# Substitutions in a minibinder against a Patulibacter protein

The target is an unannotated protein from Patulibacter, or possibly one domain of it.

Target sequence: MPLARSTLSLVKTGVRPREFELREDGRALGSLRLGPGRAPAEATVGHRSWTLTPGACRSSVDALAADGGVGAALRAGHITLAGDRRPFATWRRNRTVGACAELAADGSTATLRIRRRTAPGLDVSIDGDLLERELLVLLAGYDLLR

Starting minibinder: GFSLKEREDMAISEYLAGLIFSSDPDESYQRTKSYAKKQGFSKEAFEIIDIIMKAVEKNDAEALKKLALKVPDQSVKDKLYILAKLLEKQ

In silico complex, binder last:
């Protein structure tokens, strides 16, 4: 069966605070609101929300659900979900002009790629079925945008 | 090299680009002001930087459009209109 492809975007909708709306096919799925400096960010998908909190080192971020549980964590290029310490995916970013970032799920062919837009925001493509894809887009987007 | 006015326009254009795309607006303002002080920018350049900061703070797209009519540099002018459109969406 061929891999499904999804195209999403993070469209800038606010300058201060910085805010982006997650869209697919023109439909708003969620949002990302960045705090100043290293302050936590707020991520929302439907009725679910997370606080995206930078860790002690530059390369770490926790996505904490409203009930206090860990929804996802990024640690040194590795992503875990729902408090499971087993790696779910790897995450690489390239900060050069025109560069993209890539998330590859362990044990599958599912991938997520992010590119900078010519308009303010980020373009996202997802190949395959990716668990918690909206959360992962917001987490990865936060890491690129902060 | 570049004249003072050219350096001012380049710095203001870069400040605006950061606001349009992804830069933290408070950090970008402080960085631009610090650079402007180090480079000895004119009072007029500082006033433009402050008008932009206040417009973003107050979500005042009209202030940016009025400023765009007065600035001669095309890159700065174009970016002021783009930023104004972003503020209108908020």
């Amino acid at each position: 069966m061929p891999l499904a492809r999804s195209t999403l975007s993070l469209v800038k909708t606010g300058v201060r605070p910085r805010e982006f709306e997650l869209r697919e096919d023109g439909r708003a799925l969620g949002s990302l609101r960045l705090g100043p400096g290293r302050a936590p960010a707020e991520a929302t998908v439907g009725h679910r929300s997370w606080t995206l909190t930078p860790g002690a080192c530059r390369s770490s971020v926790d996505a904490l659900a409203a009930d206090g549980g860990v929804g996802a964590a990024l640690r040194a290029g590795h992503i875990t979900l729902a408090g499971d310490r087993r790696p779910f995916a790897t995450w690489r970013r390239n900060r050069t002009v025109g560069a993209c970032a890539e998330l590859a799920a362990d044990g599958s062919t599912a991938t997520l790629r992010i590119r900078r837009r010519t308009a303010p925001g980020l373009d996202v493509s997802i190949d395959g079925d990716l668990l918690e894809r909206e959360l992962l887009v917001l987490l990865a987007g936060y890491d690129l945008l902060r | 090299g570049f004249s003072l006015k050219e350096r001012e326009d380049m710095a203001i254009s870069e400040y605006l680009a950061g606001l349009i795309f992804s830069s933290d607006p408070d950090e970008s303002y402080q960085r631009t002001k610090s650079y402007a002080k180090k480079q000895g920018f004119s009072k007029e350049a500082f006033e433009i930087i402050d008008i932009i900061m206040k417009a973003v703070e107050k979500n005042d797209a009209e202030a940016l459009k009025k400023l765009a009519l007065k600035v001669p540099d095309q890159s700065v002018k174009d970016k002021l209109y783009i930023l104004a459109k972003l503020l209108e969406k908020q």

All structures and effects on binding here are a model's predictions, and none has been measured.

## 1. D24H

To start with a basic question, what does D24H do to predicted affinity? It reduces it sharply, so we keep the starting design as the parent, the best design so far.

The binder's D24 sits in a loop, where it lies against target R18, forms a salt bridge with it and hydrogen-bonds to the backbone of target G37. With histidine there, no reliable complex emerges. Losing a negative charge beside the arginine is a likely cause.

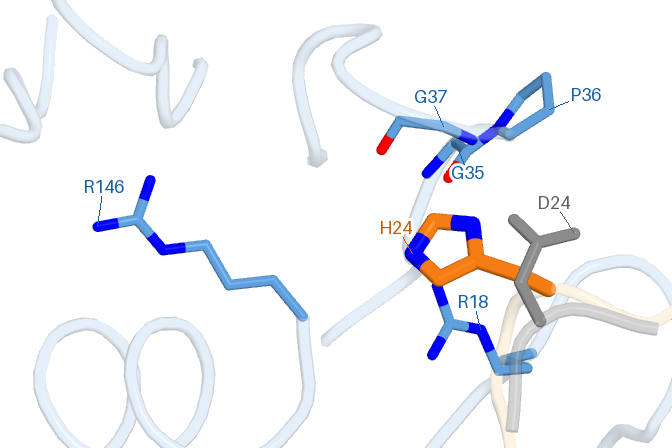
D24H, laid onto the parent's pose near target R18, G35, P36 and G37, with the old side chain gray, the new one orange and target residues blue. Each close-up shows one of several predicted models, with close polar atoms joined by dashes; a bond that most other predictions lack is treated as absent in the text.

## 2. L83F+L86M

True or false: L83F+L86M is predicted to favor binding. False; it strongly disfavors it, and the parent stays.

Both leucines lie on the binder's fifth helix and rest against target V15. After the change, the model cannot place the binder with confidence. A bulky ring and a flexible methionine may fit that small hydrophobic side chain poorly, though this trial cannot separate their effects.

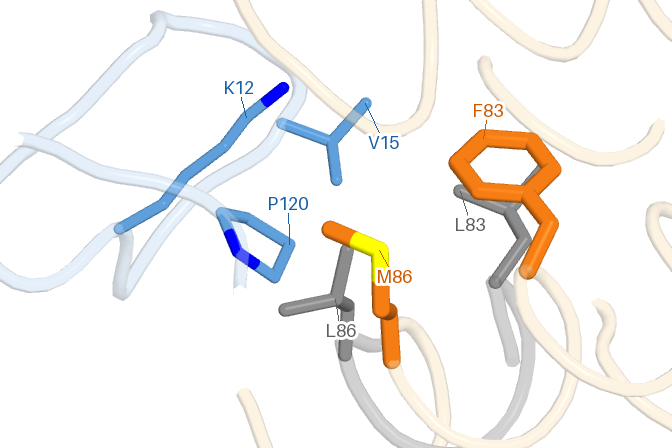
L83F+L86M with target K12, V15 and P120.

## 3. E57D

How does E57D fare against the parent? About equally in the prediction, so it is not kept.

E57, on the binder's third helix, only grazes target R16. The shorter aspartate forms a salt bridge with that arginine, and binder I20 gains contact with target P120. A new salt bridge need not help, perhaps because water competes for the charges.

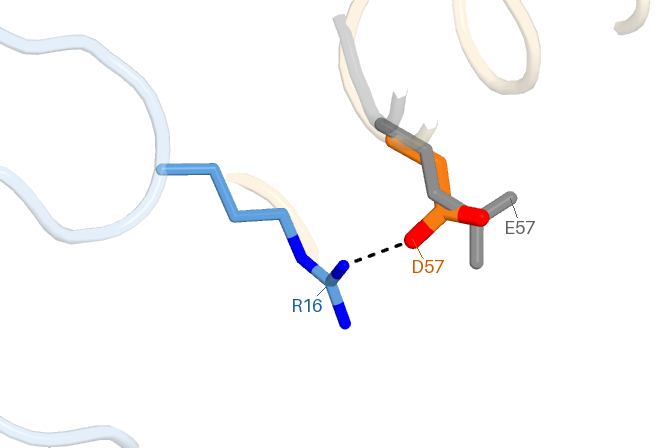
E57D with target R16.

## 4. F21I

Is F21I worth pursuing? No, it is predicted to bind worse, and we drop it.

F21, on the binder's first helix, lies against target T118 and P120 while its backbone hydrogen-bonds to target K12. The isoleucine variant has no dependable pose. Isoleucine is also hydrophobic, so its branched shape and shorter reach may be the trouble.

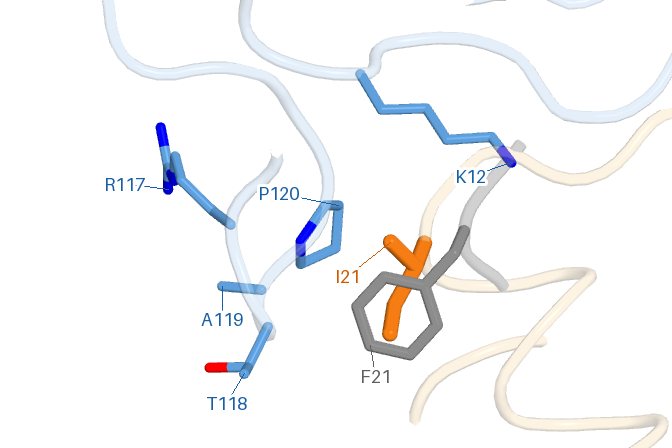
F21I with target K12, T118 and P120.

## 5. F21Q+E57W

Does F21Q+E57W make a weaker binder? No, the model predicts a much stronger one, and it becomes the parent.

Binder W57 lies against target R16, which the glutamate hardly reached. A tryptophan offers a broad face to an arginine's chain and charged tip. Binder Q21 keeps the backbone hydrogen bond to target K12 but gives up the ring's contacts with T118 and P120.

The neighbors adjust as well. Binder L19 and I20 lose their backbone bonds to target K12, I20 meets target P120, and binder S22 now touches target L145 and hydrogen-bonds to its backbone. This trial alone cannot credit either substitution.

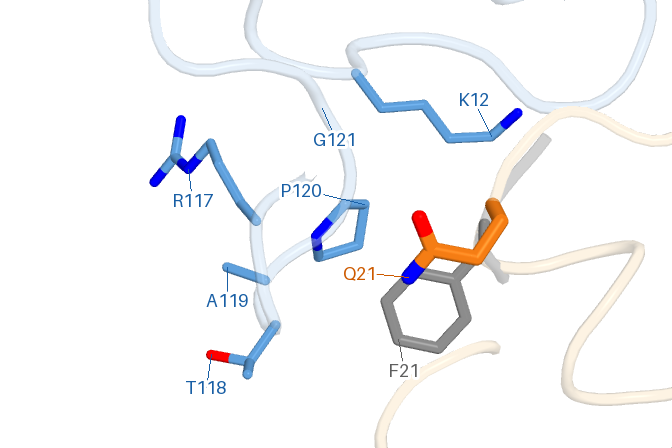
F21Q with target K12, T118 and P120.

## 6. I20N

What does I20N do to predicted affinity? It raises it, and N20 joins the parent.

I20, on the binder's first helix, rests on target P120, whereas the asparagine only brushes P120 and K12. Meanwhile I82, on the binder's fifth helix, comes into contact with P120. One reading is that giving up the isoleucine lets that helix settle closer to the target.

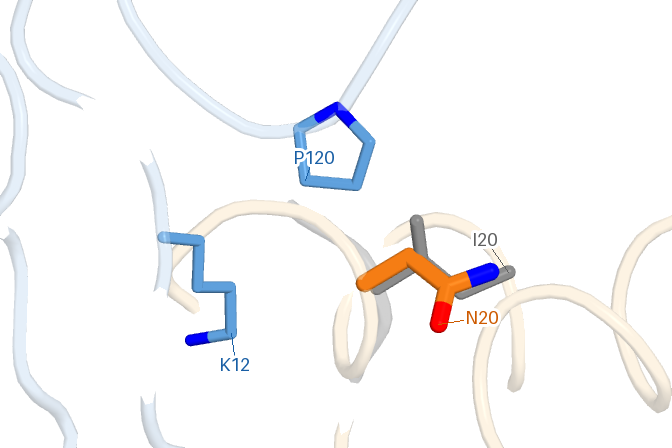
I20N with target K12 and P120.

## 7. L86M

True or false: L86M alone is expected to favor binding. False; it strongly disfavors it and is set aside.

In this parent, binder L86 nestles against target K12, V15 and P120, and methionine reaches the same residues. Binder L19 regains its backbone bond to target K12, while binder Q90 loses a hydrogen bond to the backbone of target R16. These small changes hardly explain so large a drop. Leucine's branched shape may simply fill the space better.

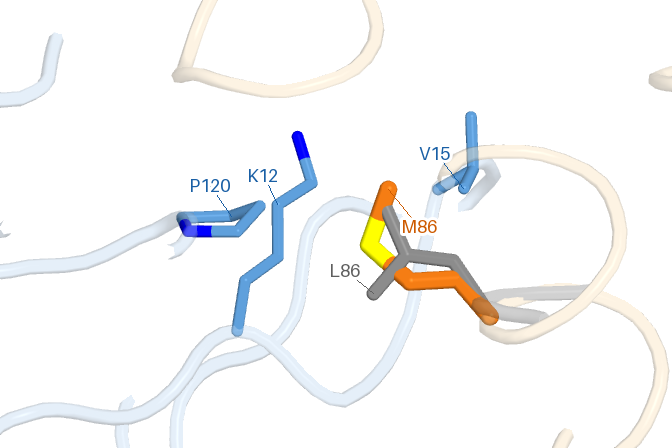
L86M with target K12, V15 and P120.

## 8. Q21F

How does Q21F compare with the parent? It fares better in the model, and we carry it forward.

Both residues make the backbone bond to target K12, but the restored phenylalanine also lies against target R116, L122 and L145, a different site from the one it had at the start. Binder L19 bonds to K12 again too. The leucines and the arginine's long chain plausibly suit a nonpolar ring. Since undoing F21Q helps, the gain in trial 5 probably came from E57W, although N20 has arrived in between.

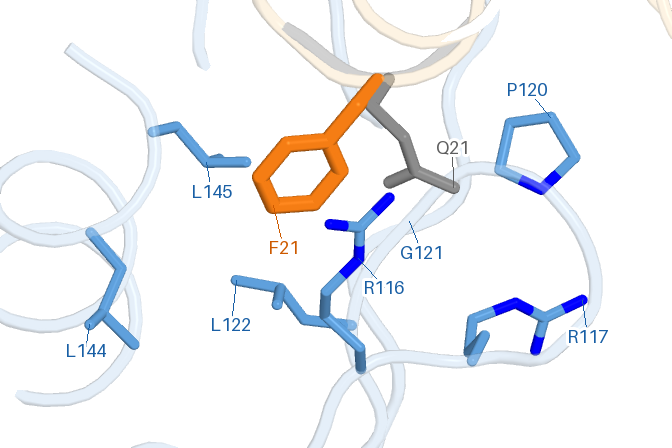
Q21F with target R116, L122 and L145.

## 9. K89Q

Is K89Q worth pursuing? Not for binding, which is predicted to stay about the same, so the parent stands.

K89, at the end of the binder's fifth helix, has no lasting contact with the target. Glutamine only skims target K12 and T13, apparently too lightly to matter.

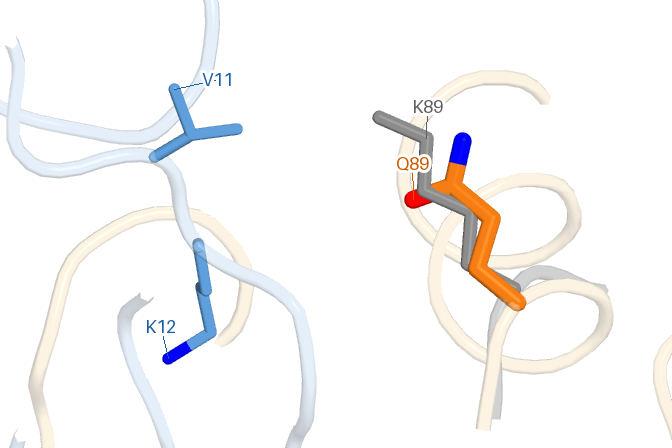
K89Q with target V11 and K12.

## 10. S22D+V56F

Does S22D+V56F weaken the binder? Yes, predicted binding is much weaker, and neither substitution is kept.

The binder's loop residue S22 makes a backbone hydrogen bond with target R18, touches target L145 and bonds to its backbone. V56, on the binder's third helix, sits against target V15 and R16. The variant yields no trustworthy pose. A charge beside L145 or a large ring crowding V15 could each be responsible.

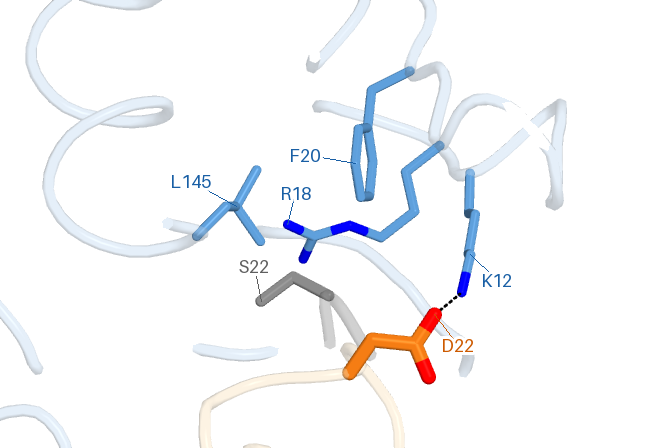
S22D with target K12, R18, F20 and L145.

## 11. I82M+L86M

What does I82M+L86M do to computed affinity? It lowers it greatly, so the parent stays.

On the binder's fifth helix, M82 still meets target P120, and M86 still meets K12, V15 and P120. However, binder F21 leaves target L122 and L145 for P120, and binder S22 loses its bond to the L145 backbone. L86M was already very costly alone, so we cannot judge I82M.

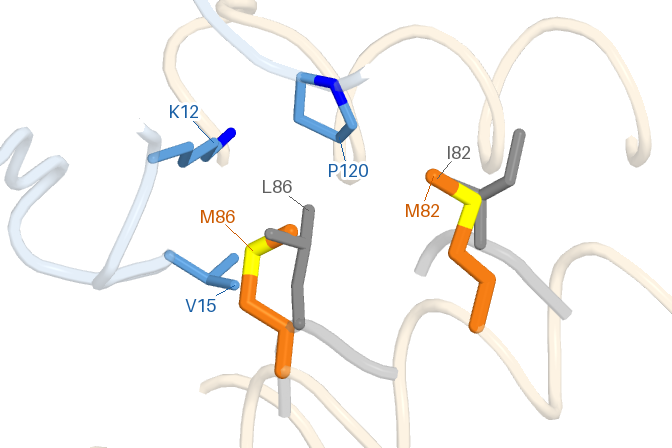
I82M+L86M with target K12, V15 and P120.

## 12. S23D

True or false: S23D would favor binding in the model. False; binding is about unchanged, and S23 stays.

This binder loop position makes only glancing contact with target R18, as serine or as aspartate. Binder D24 already pairs with that arginine, which may leave little for another acid to add.

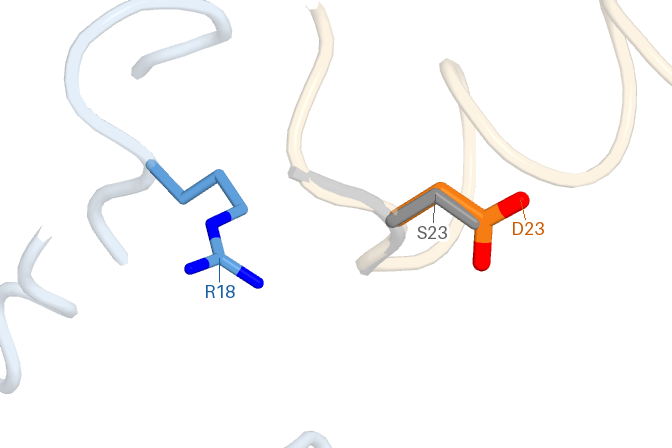
S23D with target R18.

## 13. P25N+V56Y

How does P25N+V56Y fare against the parent? Far worse in the prediction, and it is discarded.

P25 begins the binder's second helix and rests on target R16 and R18, while binder V56 meets target V15 and R16. The variant cannot be placed reliably. Asparagine gives up proline's rigidity and nonpolar ring, and tyrosine is much larger than valine. As in trial 10, an aromatic at 56 accompanies a collapse, but again it comes with another substitution.

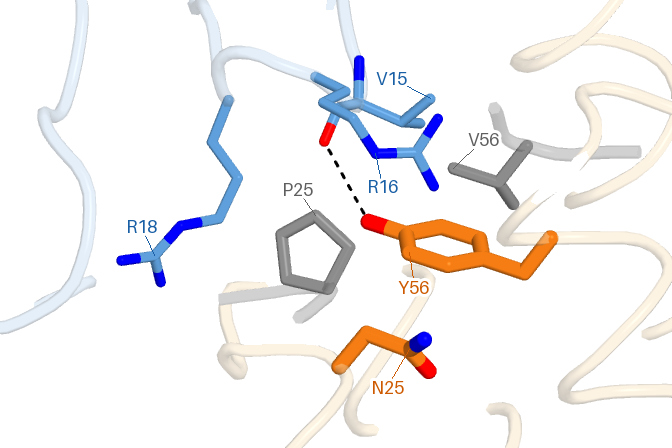
P25N+V56Y with target V15, R16 and R18.

## 14. F21H

Is F21H worth pursuing? No, it is expected to bind far worse, so F21 remains.

Binder H21 keeps the backbone bond to target K12 and the contact with R116, and adds hydrogen bonds to R116 and the backbone of target G121. Yet it no longer reaches target L122 or L145. Binder S22 also lets go of L145, and binder L19 loses its bond to K12. The new polar bonds seem a poor exchange for hydrophobic contact, in keeping with phenylalanine's advantage over glutamine.

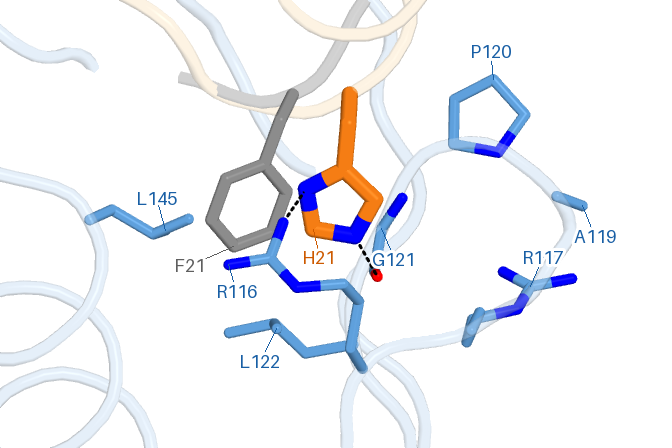
F21H with target R116, G121, L122 and L145.

## 15. K89A

Does K89A make a weaker binder? No, predicted binding is about the same, and the parent is retained.

Binder K89 has no steady partner, and alanine only grazes target T13. With long, short, charged and neutral side chains performing alike, this position appears to lie outside the working interface.

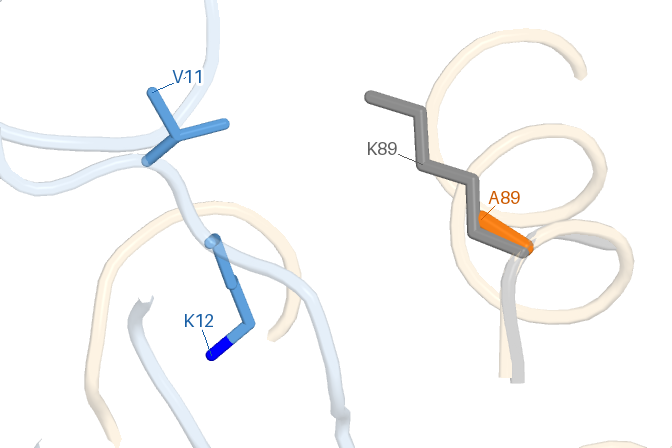
K89A with target V11 and K12.

## 16. S22I

What does S22I do to predicted affinity? It cuts it sharply, so S22 stays.

Binder I22 keeps the backbone bond to target R18 and the contact with L145, and also reaches target F20 and R116. But it has no hydroxyl, and the bond to the L145 backbone disappears. Binder D24 and Q90 also lose their bonds to the backbones of target G37 and R16, respectively. The added bulk may push the binder out of position.

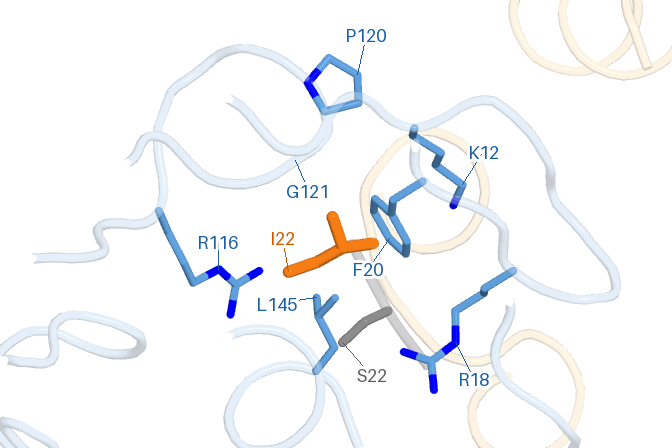
S22I with target R18, F20, R116 and L145.

## 17. L19I

True or false: L19I is predicted to favor binding. False; it makes little difference and is not adopted.

L19, on the binder's first helix, bonds to target K12 through its backbone, which isoleucine does equally. Binder D24 loses its contact and salt bridge with target R18 at no evident cost. That salt bridge alone may therefore not explain trial 1.

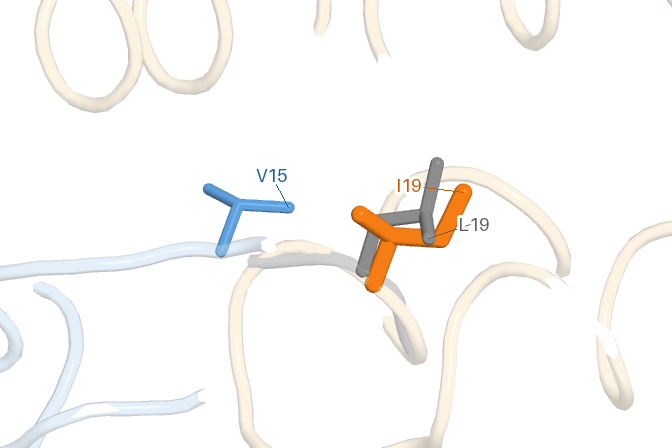
L19I with target V15.

## 18. L19E

How does L19E compare with the parent? It fares far worse in the model, and we leave it behind.

Glutamate could in principle make the same backbone bond to target K12, yet no credible complex forms. Interface contacts do not explain this. Since isoleucine is tolerated, binder position 19 may need a hydrophobic side chain to support the binder's own fold.

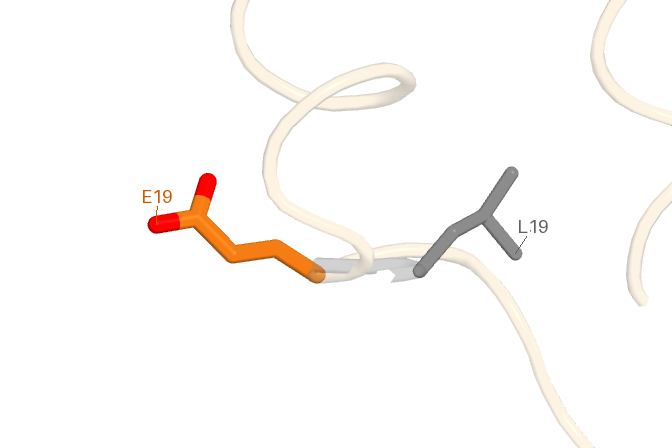
L19E laid onto the parent's pose, with no target residue close enough to be drawn.

## 19. V56A+L83F

Is V56A+L83F worth pursuing? No, it is predicted to bind worse, and the parent stands.

Shrinking binder V56 to alanine removes its contact with target V15 and leaves only a faint touch on R16. Binder F83 meets V15, as the leucine did. The larger ring evidently does not make up for the smaller neighbor, though either substitution could cause the loss.

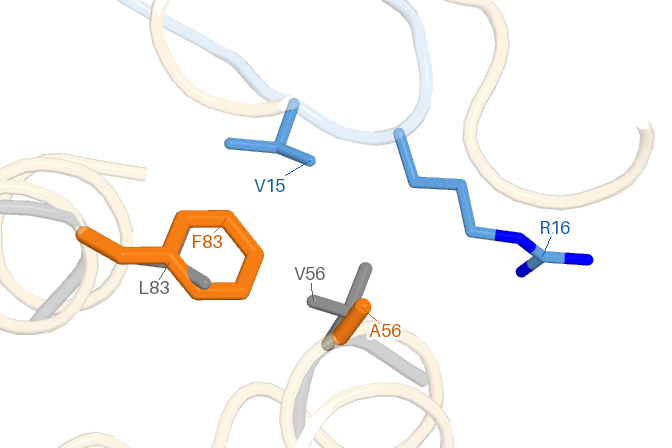
V56A+L83F with target V15 and R16.

## What this target wants from a binder

The best design comes from trial 8 and differs from the start by I20N+E57W. It is predicted to bind far better, with a confidently modelled interface.

Final sequence: GFSLKEREDMAISEYLAGLNFSSDPDESYQRTKSYAKKQGFSKEAFEIIDIIMKAVWKNDAEALKKLALKVPDQSVKDKLYILAKLLEKQ

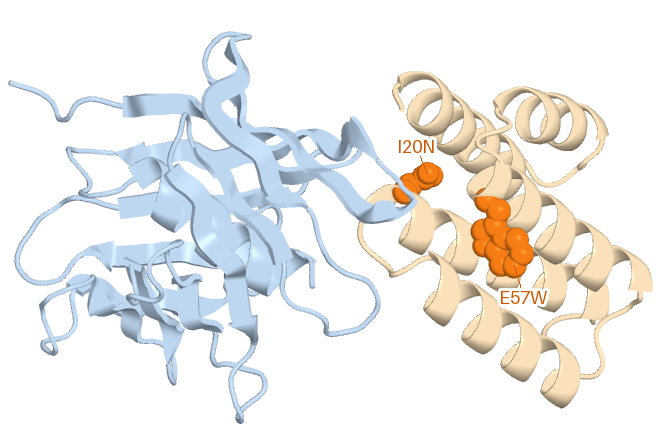
The whole final complex, with the target pale blue, the binder pale orange and the side chains that differ from the start as orange spheres.

The predictions favor a close hydrophobic fit around target V15, supplied by binder V56, L83, L86 and L87, with I82 and L86 meeting target P120. Binder Q90 adds hydrogen bonds to the backbone of target V15 and R16. Target R16 is met by the binder's W57, P25 and acidic D26, and target R18 by P25 and D24.

At binder 21, the predictions favor phenylalanine against target R116, L122 and L145. They also favor a small serine at 22 that can bond to the L145 backbone, aspartate at 24, and asparagine over isoleucine at 20. Binder 19 and 21 hold target K12 through their backbones, and 19 accepts leucine or isoleucine. Binder 23 and 89 are indifferent to the changes tried.

The predictions argue against glutamate at 19, histidine or isoleucine at 21, isoleucine at 22, histidine at 24 and methionine at 86. Changing V56 or L83 also looks risky, though both were tested only in pairs. Extra salt bridges or hydrogen bonds do not by themselves improve predicted binding, so the model favors preserving the fit of the nonpolar side chains.